# Side-chain swaps in an antibody Fv against a bacterial chemoreceptor zinc-binding protein

The target is a bacterial chemoreceptor zinc-binding domain-containing protein.

Target sequence (residues cited without a prefix): MDFDEAIKAHSAWKMKLSKYLKKPDGSLKASEIQVDNKCALGQWIYGEGAKHSSHAEFTTLKAEHARFHKAAAQVVQKADSGQDTSEETSLGAKSEFASASSSVVSAIMAIRRKAQ

Starting Fv (heavy chain H:, light chain L:, each numbered sequentially): VH: EVQLVESGGGLVQPGGSLRLSCAASGFTFSNSWMNWVRQAPGKGLEWVGEITTKPNGYTTHYAESVKGRFTISRDDSKNSLYLQMNSLKTEDTAVYYCARLQPFFFDDSYGGLDSAPWGQGTTVTVSS VL: DIVMTQTPLSLSVTPGQPASISCKSSQSLHYPALGDFLNWVLQKPGQSPQRLIYEGSYRYSGVPDRFSGSGSGTDFTLKISRVEAEDVGVYYCMQILGLPTFGQGTKLEIK

Computed backbone of the complex, before any changes:
């Protein structure tokens, strides 16, 4: 996976979550969402991406991606209880979820620049 | 209120050196990627370079036109951004702005979004 | 590098009339659920650049609602529904997906 594919993977995962939050149907489980090594980006981080483990940008990506999955699990729990999640997930939101997502994107962009 | 204030511009001869500073306030400077952008007289905006944050390794990147001659640094304890310009050429004559260009989605400083994330600029003239 | 191409490079508009500026990128700036990595800025005469639109379509705080951004991917448009005298200046699109790059700028003048 190259770094353009890494951002696509994060984008696709967020889209899947966004669709679920609009119409929760039980297809996503918070306990599964919390795990950071099963999504495409997570598989890369713990697999081929680990060759970058000496770089601060990769260490940050790994940590922030884990934090993002934890925050996403909390948002799924909230949605499954029937609560509105738009305050956490909307563009410009101030939340653990929004902060972690932004940090993942900035870390991917930093790694991408280093590979160029 | 978000403010970026550049200083250190002036007149220098070709081959000379100059150091620009940018003082930041009103946002969490240490969380922000920072940029230098310049504008030659009568021309458009040209990105000069960037510096990332501590979690991202303080990595710098430069436009090809300045690579090897310009160095960006930051001091997060002083909320300050710097541009060291060496081996100056006449084509480096421009107004230099510091700017926050990469608003990676949010915090109070970015999510509330003010209308002035650019400084006022400092003028560098490279002339014999 | 991602190339940004603006059209037109110059506009002359009667006050109260609409204006439209096009920006095209050499590659897509869009990622689903992340948005578009495209900003619009305005530089008024004798002033530093100021932010107008982020993520293709969202206004920065303090920007009048007569400004709107639209488009996605590679094609973006900035519209001013009714041009006012204070809108005079040069409009730039800028991408931040890669190393930042600007369009050539579009100079807006009052006729």
């Amino acid at each position: 996976m190259d770094f353009d594919e890494a951002i696509k993977a994060h984008s696709a995962w967020k889209m899947k979550l966004s669709k679920y939050l609009k119409k929760p149907d039980g297809s996503l489980k918070a306990s599964e969402i919390q795990v950071d090594n099963k999504c495409a980006l997570g598989q890369w981080i713990y697999g081929e991406g680990a060759k970058h483990s000496s770089h601060a940008e990769f260490t940050t990506l790994k940590a922030e991606h884990a934090r993002f999955h934890k925050a996403a699990a909390q948002v799924v729990q909230k949605a499954d209880s029937g609560q509105d999640t738009s305050e956490e997930t909307s563009l410009g939101a101030k939340s653990e979820f929004a902060s972690a997502s932004s940090s993942v994107v900035s870390a991917i962009m930093a790694i991408r620049r280093k590979a160029q | 209120e978000v403010q970026l204030v550049e200083s250190g511009g002036g007149l220098v001869q070709p081959g000379g050196s100059l150091r620009l500073s940018c003082a930041a306030s009103g946002f969490t400077f240490s969380n922000s990627w920072m940029n230098w952008v310049r504008q030659a007289p009568g021309k458009g905006l040209e990105w000069v370079g960037e510096i990332t944050t501590k979690p991202n390794g303080y990595t710098t990147h430069y436009a090809e036109s300045v690579k090897g001659r310009f160095t960006i640094s930051r001091d997060d304890s002083k909320n300050s951004l710097y541009l060291q310009m060496n081996s100056l050429k006449t084509e480096d004559t421009a107004v230099y702005y510091c700017a926050r260009l990469q608003p990676f989605f949010f915090d109070d400083s970015y999510g509330g979004l003010d209308s002035a994330p650019w400084g006022q600029g400092t003028t560098v003239t490279v002339s014999s | 590098d991602i190339v940004m191409t603006q059209t037109p490079l110059s506009l002359s508009v009667t006050p109260g009339q609409p204006a439209s500026i096009s920006c095209k990128s050499s590659q897509s700036l869009h990622y689903p659920a992340l948005g578009d990595f495209l900003n619009w800025v305005l530089q008024k005469p004798g002033q530093s650049p100021q932010r107008l639109i982020y993520e293709g379509s969202y206004r920065y705080s303090g920007v009048p609602d007569r400004f709107s951004g639209s488009g996605s991917g590679t094609d973006f448009t900035l519209k001013i529904s009714r041009v006012e005298a204070e809108d005079v200046g040069v409009y730039y699109c800028m991408q931040i997906l890669g190393l930042p790059t600007f369009g050539q700028g579009t100079k807006l003048e009052i006729k």

All structures and changes in binding described here are predicted, not measured.

## Step 1: H:L101A + L:Y31M

H:L101 has no stable target contact, while L:Y31, in CDR-L1, rests on helical residues I7, K8 and S11. The predicted verdict is a large loss. The variant cannot be placed reliably, so contacts offer no explanation.

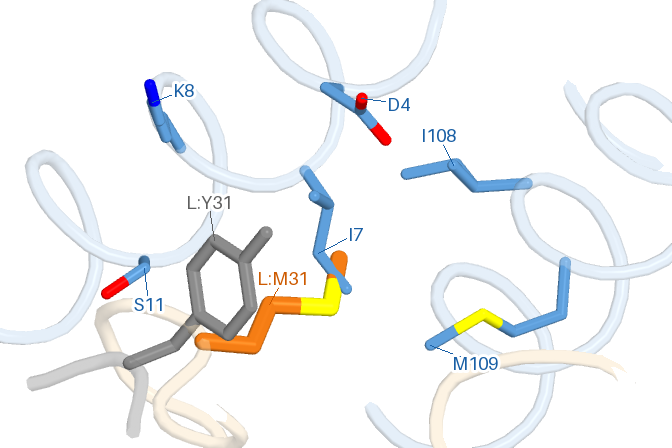
L:Y31M near I7, K8 and S11, with the old side chain gray, the new one orange and target residues blue. Each close-up shows one of several predicted models, with close polar atoms joined by dashes; the text goes by what most predictions agree on, which may be fewer bonds.

## Step 2: H:P55S + L:Y31F + L:P32G

The backbones of H:P55 (CDR-H2) and L:P32 hydrogen-bond to T60 and S11 respectively, and L:Y31 touches I7, K8 and S11. Binding is predicted to weaken relative to the parent sequence. The pose is uncertain, but removing the prolines may loosen both loops.

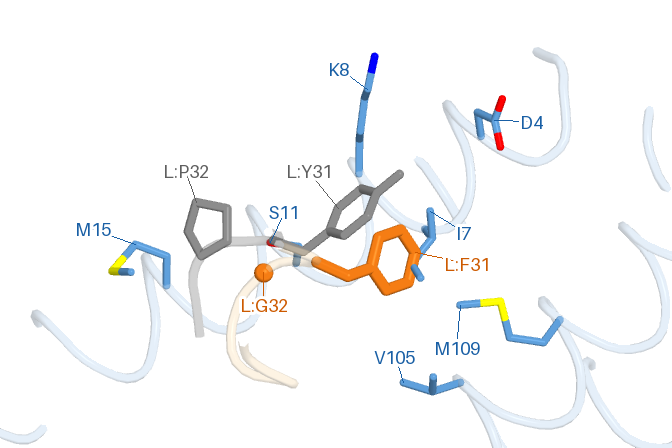
L:Y31F + L:P32G near I7, K8 and S11, overlaid on the parent pose.

## Step 3: L:Y58W + L:P100Y

L:Y58 (CDR-L2) lies against L91, and L:P100 (CDR-L3) grazes R113. Computed binding strength shrinks sharply. No dependable pose shows whether either bulkier ring is responsible.

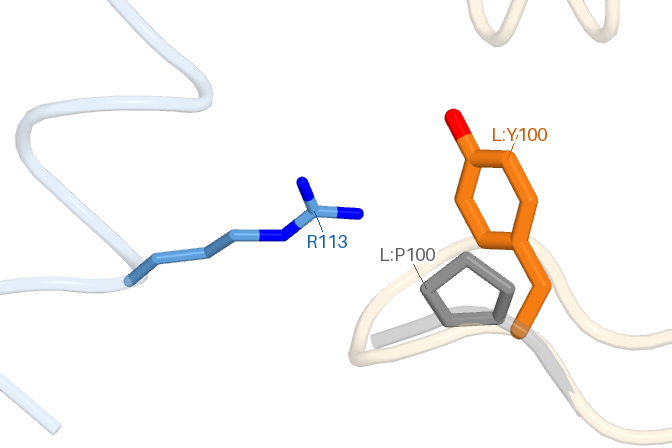
L:P100Y beside R113.

## Step 4: H:F105Y + L:Y31H

H:F105 (CDR-H3) brushes S102, and L:Y31 covers I7, K8 and S11. The modelled association deteriorates greatly. The new contacts are unresolved, leaving the cause open.

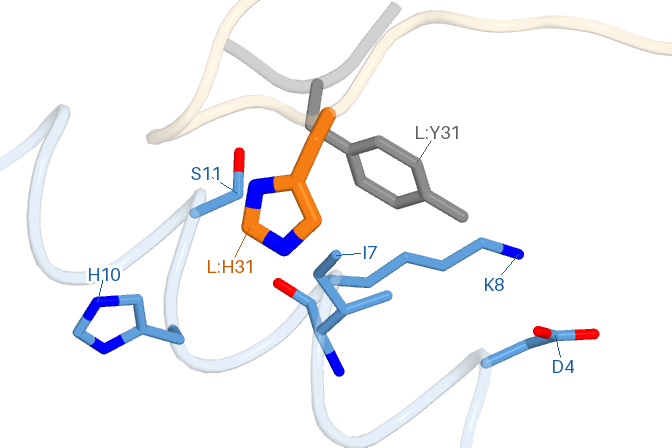
L:Y31H near I7, K8 and S11, overlaid on the parent pose.

## Step 5: L:Y31F + L:G98R

L:Y31 sits on the I7 helix, and the L:G98 backbone hydrogen-bonds to R113. One would expect this variant to bind far more weakly. Its placement is unclear, though arginine could distort the loop or repel R113.

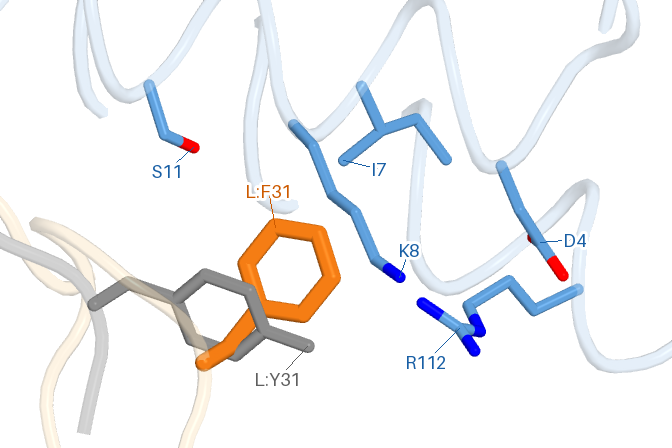
L:Y31F near I7, K8, S11 and R112.

## Step 6: H:F105H + L:Y31D

H:F105 skims S102, and L:Y31 meets I7, K8 and S11. The computed verdict is a loss. The pose shifts, L:D31 forms a salt bridge with R112, and H:H105 finds no lasting partner. The charge pair apparently cannot offset the lost packing.

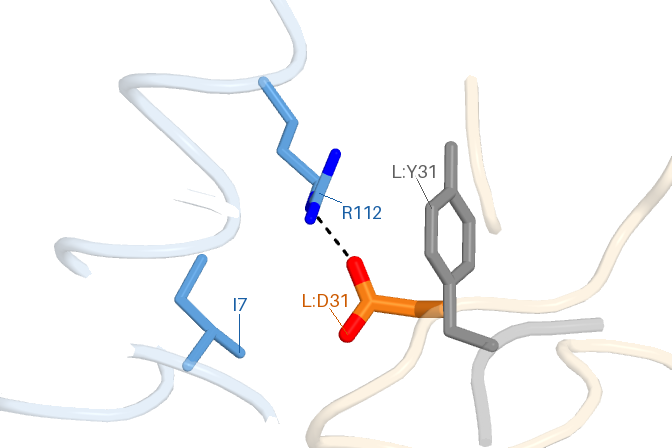
L:Y31D with I7 and R112.

## Step 7: L:P32Y + L:A33E

L:P32 hydrogen-bonds to S11 through its backbone, and L:A33 touches K14 and M15. Predicted binding improves, and both swaps enter the parent sequence.

In a shifted pose, L:Y32 covers I7 and K8, L:E33 forms a salt bridge with K14, and L:Y31 reaches M109 and R112. Added aromatic packing and charge pairing plausibly help, though neither swap is isolated.

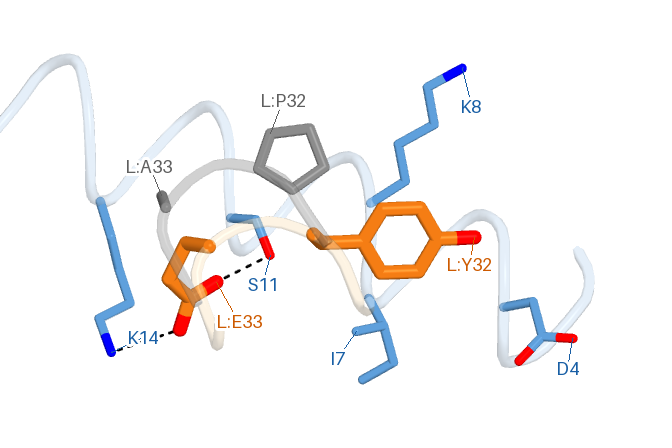
L:P32Y + L:A33E with I7, K8, S11 and K14.

## Step 8: H:P55K + H:N56L

The H:P55 backbone bonds to T60, while H:N56 touches E57 and A110 and hydrogen-bonds to S106. Predicted binding strength grows, and both swaps are carried forward.

H:K55 keeps the backbone bond, and H:L56 nestles among E57, T60, A107 and A110. Covering these small alanines with a nonpolar side chain may outweigh the lost hydrogen bond.

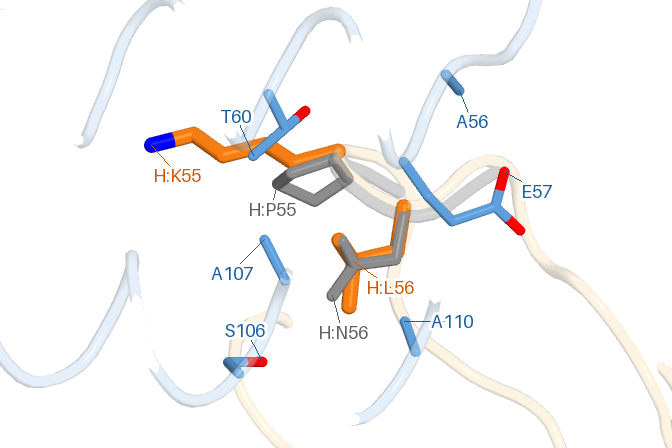
H:P55K + H:N56L with E57, T60, A107 and A110.

## Step 9: H:Y110G + H:G112K + L:Y32P

In CDR-H3, H:Y110 leans on loop residue G92 and H:G112 lacks a steady partner. L:Y32 covers I7 and K8. The modelled association seems to hold, and the parent sequence stays.

H:G110 makes a backbone-to-backbone hydrogen bond with G92, H:K112 meets L91, and the L:P32 backbone bonds to S11. Gains in CDR-H3 may cancel the loss of light-chain packing.

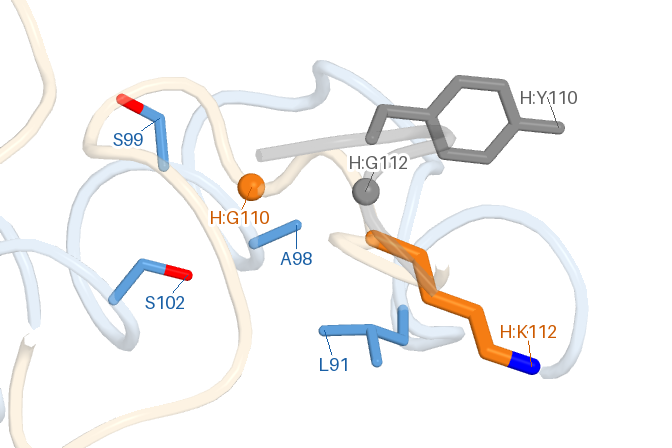
H:Y110G + H:G112K near L91, S99 and S102.

## Step 10: H:Y110G + H:G112K + L:F37L

H:Y110 touches G92, H:G112 has no stable contact, and L:F37 rests on M109. This variant is expected to bind more tightly and becomes the parent sequence.

H:G110 again bonds to G92, while H:K112 and L:L37 only graze the target. The H:D108 backbone gains a bond to S99, and H:F104 reaches M109. Comparison with step 9 suggests that keeping L:Y32, shrinking L:F37, or both make the difference.

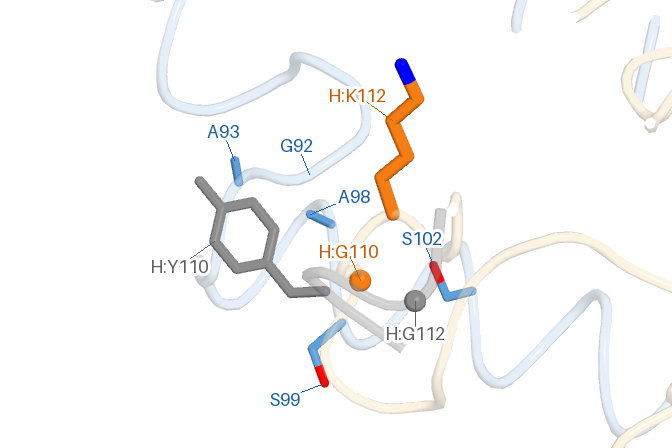
H:Y110G + H:G112K near G92, A93 and S99.

## Step 11: H:L56F + L:Y31N

H:L56 sits among E57, T60, A107 and A110, and L:Y31 spans I7, M109 and R112. The predicted verdict is a loss. H:F56 keeps those neighbors and adds S106, but L:N31 scarcely reaches the target, making the missing tyrosine the likelier cause.

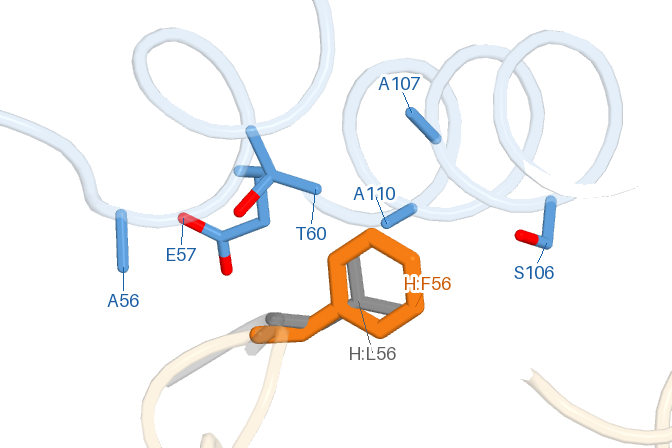
H:L56F with E57, T60, S106 and A110.

## Step 12: H:G110Y + L:Y32P + L:E33A

H:G110 bonds to G92, L:Y32 covers I7, K8 and S11, and L:E33 engages S11 and K14. Computed binding weakens.

H:Y110 retains the G92 bond, which therefore does not require glycine, and L:P32 still touches I7 and K8. Losing the K14 salt bridge and the H:D108 bond to S99 may explain the decline.

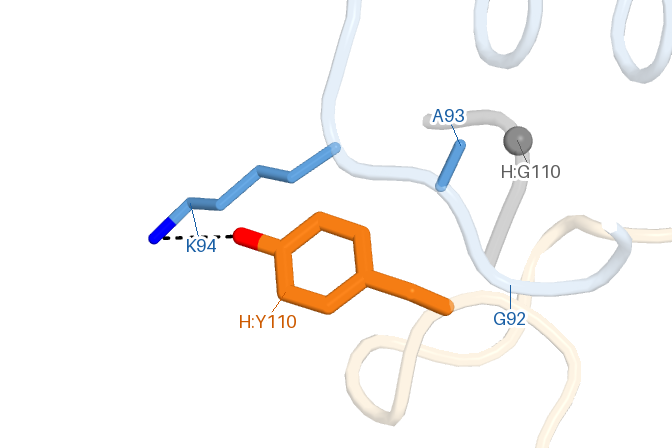
H:G110Y beside G92, A93 and K94.

## Step 13: H:G57L + H:D107Y + L:L99T

H:G57 and H:D107 lightly contact A56 and S102 respectively, and L:L99 lies along R113. Predicted binding strength shrinks greatly.

H:L57 meets A56, H:Y107 meets L91, and L:T99 adds a hydrogen bond to Q116. However, bonds to E57 and S99 disappear, and H:K55 pairs with E64 close to like-charged R67. These disturbances may outweigh the added packing.

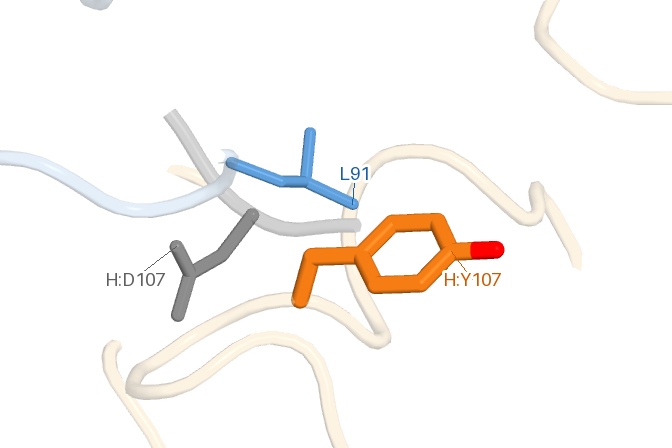
H:D107Y beside L91.

## Step 14: H:L56I + L:L37I + L:P100A

H:L56 contacts E57, T60, A107 and A110, while L:L37 grazes M109 and L:P100 grazes R113. The modelled association seems to deteriorate. H:I56 touches only S106 and A107, and both light-chain positions disengage. Isoleucine's branch near the backbone may fit this site less well.

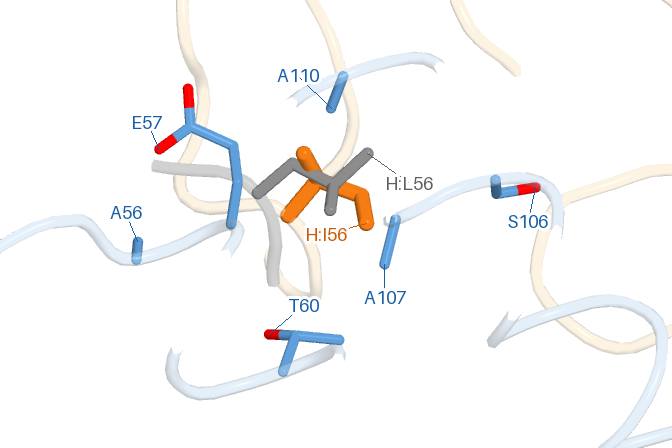
H:L56I with E57, T60, S106 and A107.

## Step 15: L:Y32L + L:L99P

L:Y32 covers I7, K8 and S11, and L:L99 rests on R113. One would expect about equally tight binding, and the parent sequence is retained. Both replacements keep the same partners, suggesting that L:32 needs bulk more than aromaticity.

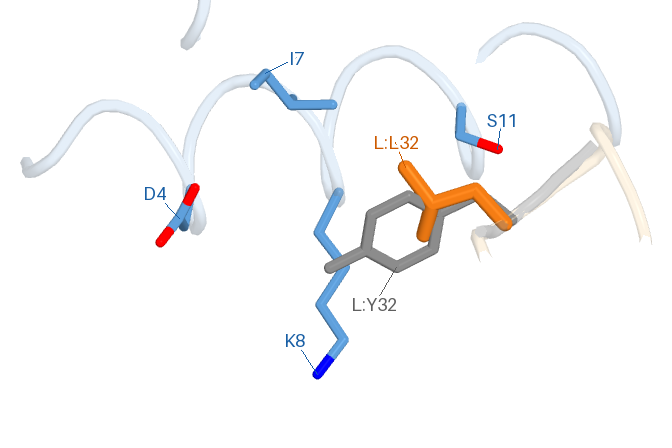
L:Y32L with I7, K8 and S11.

## Step 16: H:L56P + H:G57T

H:L56 bridges E57 and T60 to A107 and A110, and H:G57 skims A56. The computed verdict is a large loss. H:P56 leaves A107 and A110, H:T57 adds no contact, and H:K55 loses its T60 bond. Either swap could force an unsuitable backbone shape on CDR-H2.

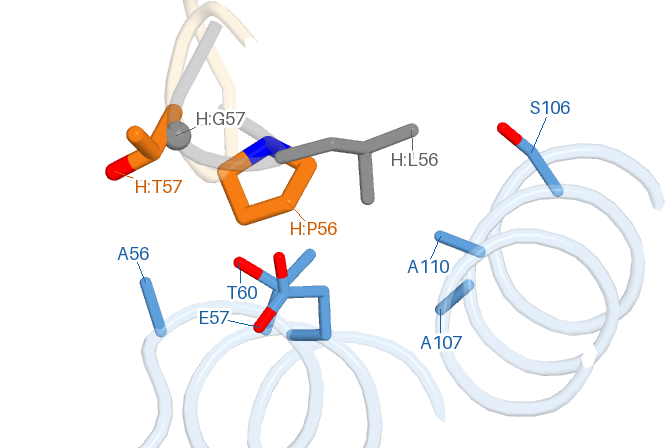
H:L56P + H:G57T with A56, E57, T60 and A110.

## Step 17: H:F104G + H:S109H

H:F104 lies on S106 and M109, and H:S109 brushes A93, K94 and S99. Predicted binding weakens. The H:G104 backbone bonds to S102 and S106, and H:H109 touches G92. These apparently fail to replace the ring's packing and the lost backbone bonds to G92 and S99.

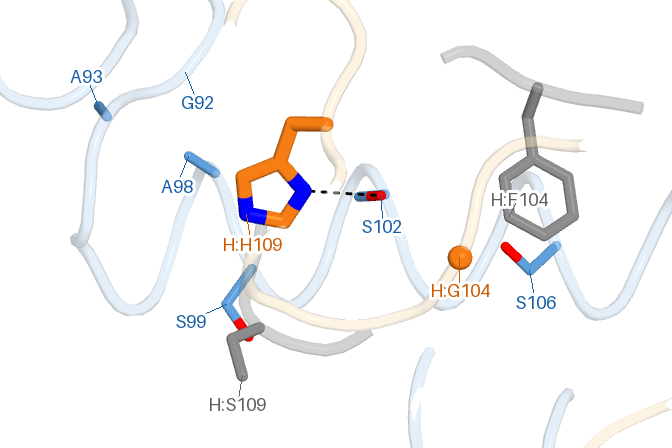
H:F104G + H:S109H with G92, S99, S102 and S106.

## L:P32Y + L:A33E + H:P55K + H:N56L + H:Y110G + H:G112K + L:F37L

The best design combines steps 7, 8 and 10 and is predicted to bind far better than the start, with a confidently modelled interface.

Final sequence: VH: EVQLVESGGGLVQPGGSLRLSCAASGFTFSNSWMNWVRQAPGKGLEWVGEITTKKLGYTTHYAESVKGRFTISRDDSKNSLYLQMNSLKTEDTAVYYCARLQPFFFDDSGGKLDSAPWGQGTTVTVSS VL: DIVMTQTPLSLSVTPGQPASISCKSSQSLHYYELGDLLNWVLQKPGQSPQRLIYEGSYRYSGVPDRFSGSGSGTDFTLKISRVEAEDVGVYYCMQILGLPTFGQGTKLEIK

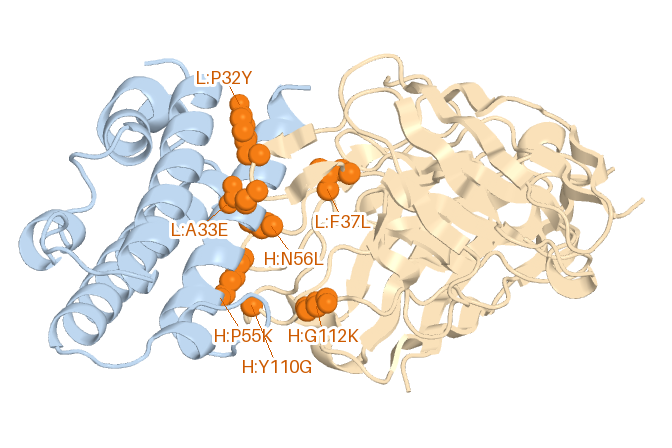
The final complex, with the target pale blue, the binder pale orange and changed side chains as orange spheres.

The predictions favor large side chains around M109, supplied by H:W33, H:F104, L:Y31 and L:L34. Nearby R113 is held by acidic H:E50 and the CDR-L3 backbone. The I7 helix appears to suit tyrosine or leucine at L:32 and glutamate at L:33, facing K14. Leucine at H:56 spans the helices bearing T60 and A110, while the CDR-H3 backbone bonds to G92 and S99.

The predictions disfavor replacing L:Y31 or H:G57, stripping the ring from H:F104, or placing proline or isoleucine at H:56, although each is tested only alongside other swaps. Every variant of the final design with weaker predicted binding also loses the H:D108 bond to S99, so new contacts appear most useful when the existing backbone hydrogen bonds survive.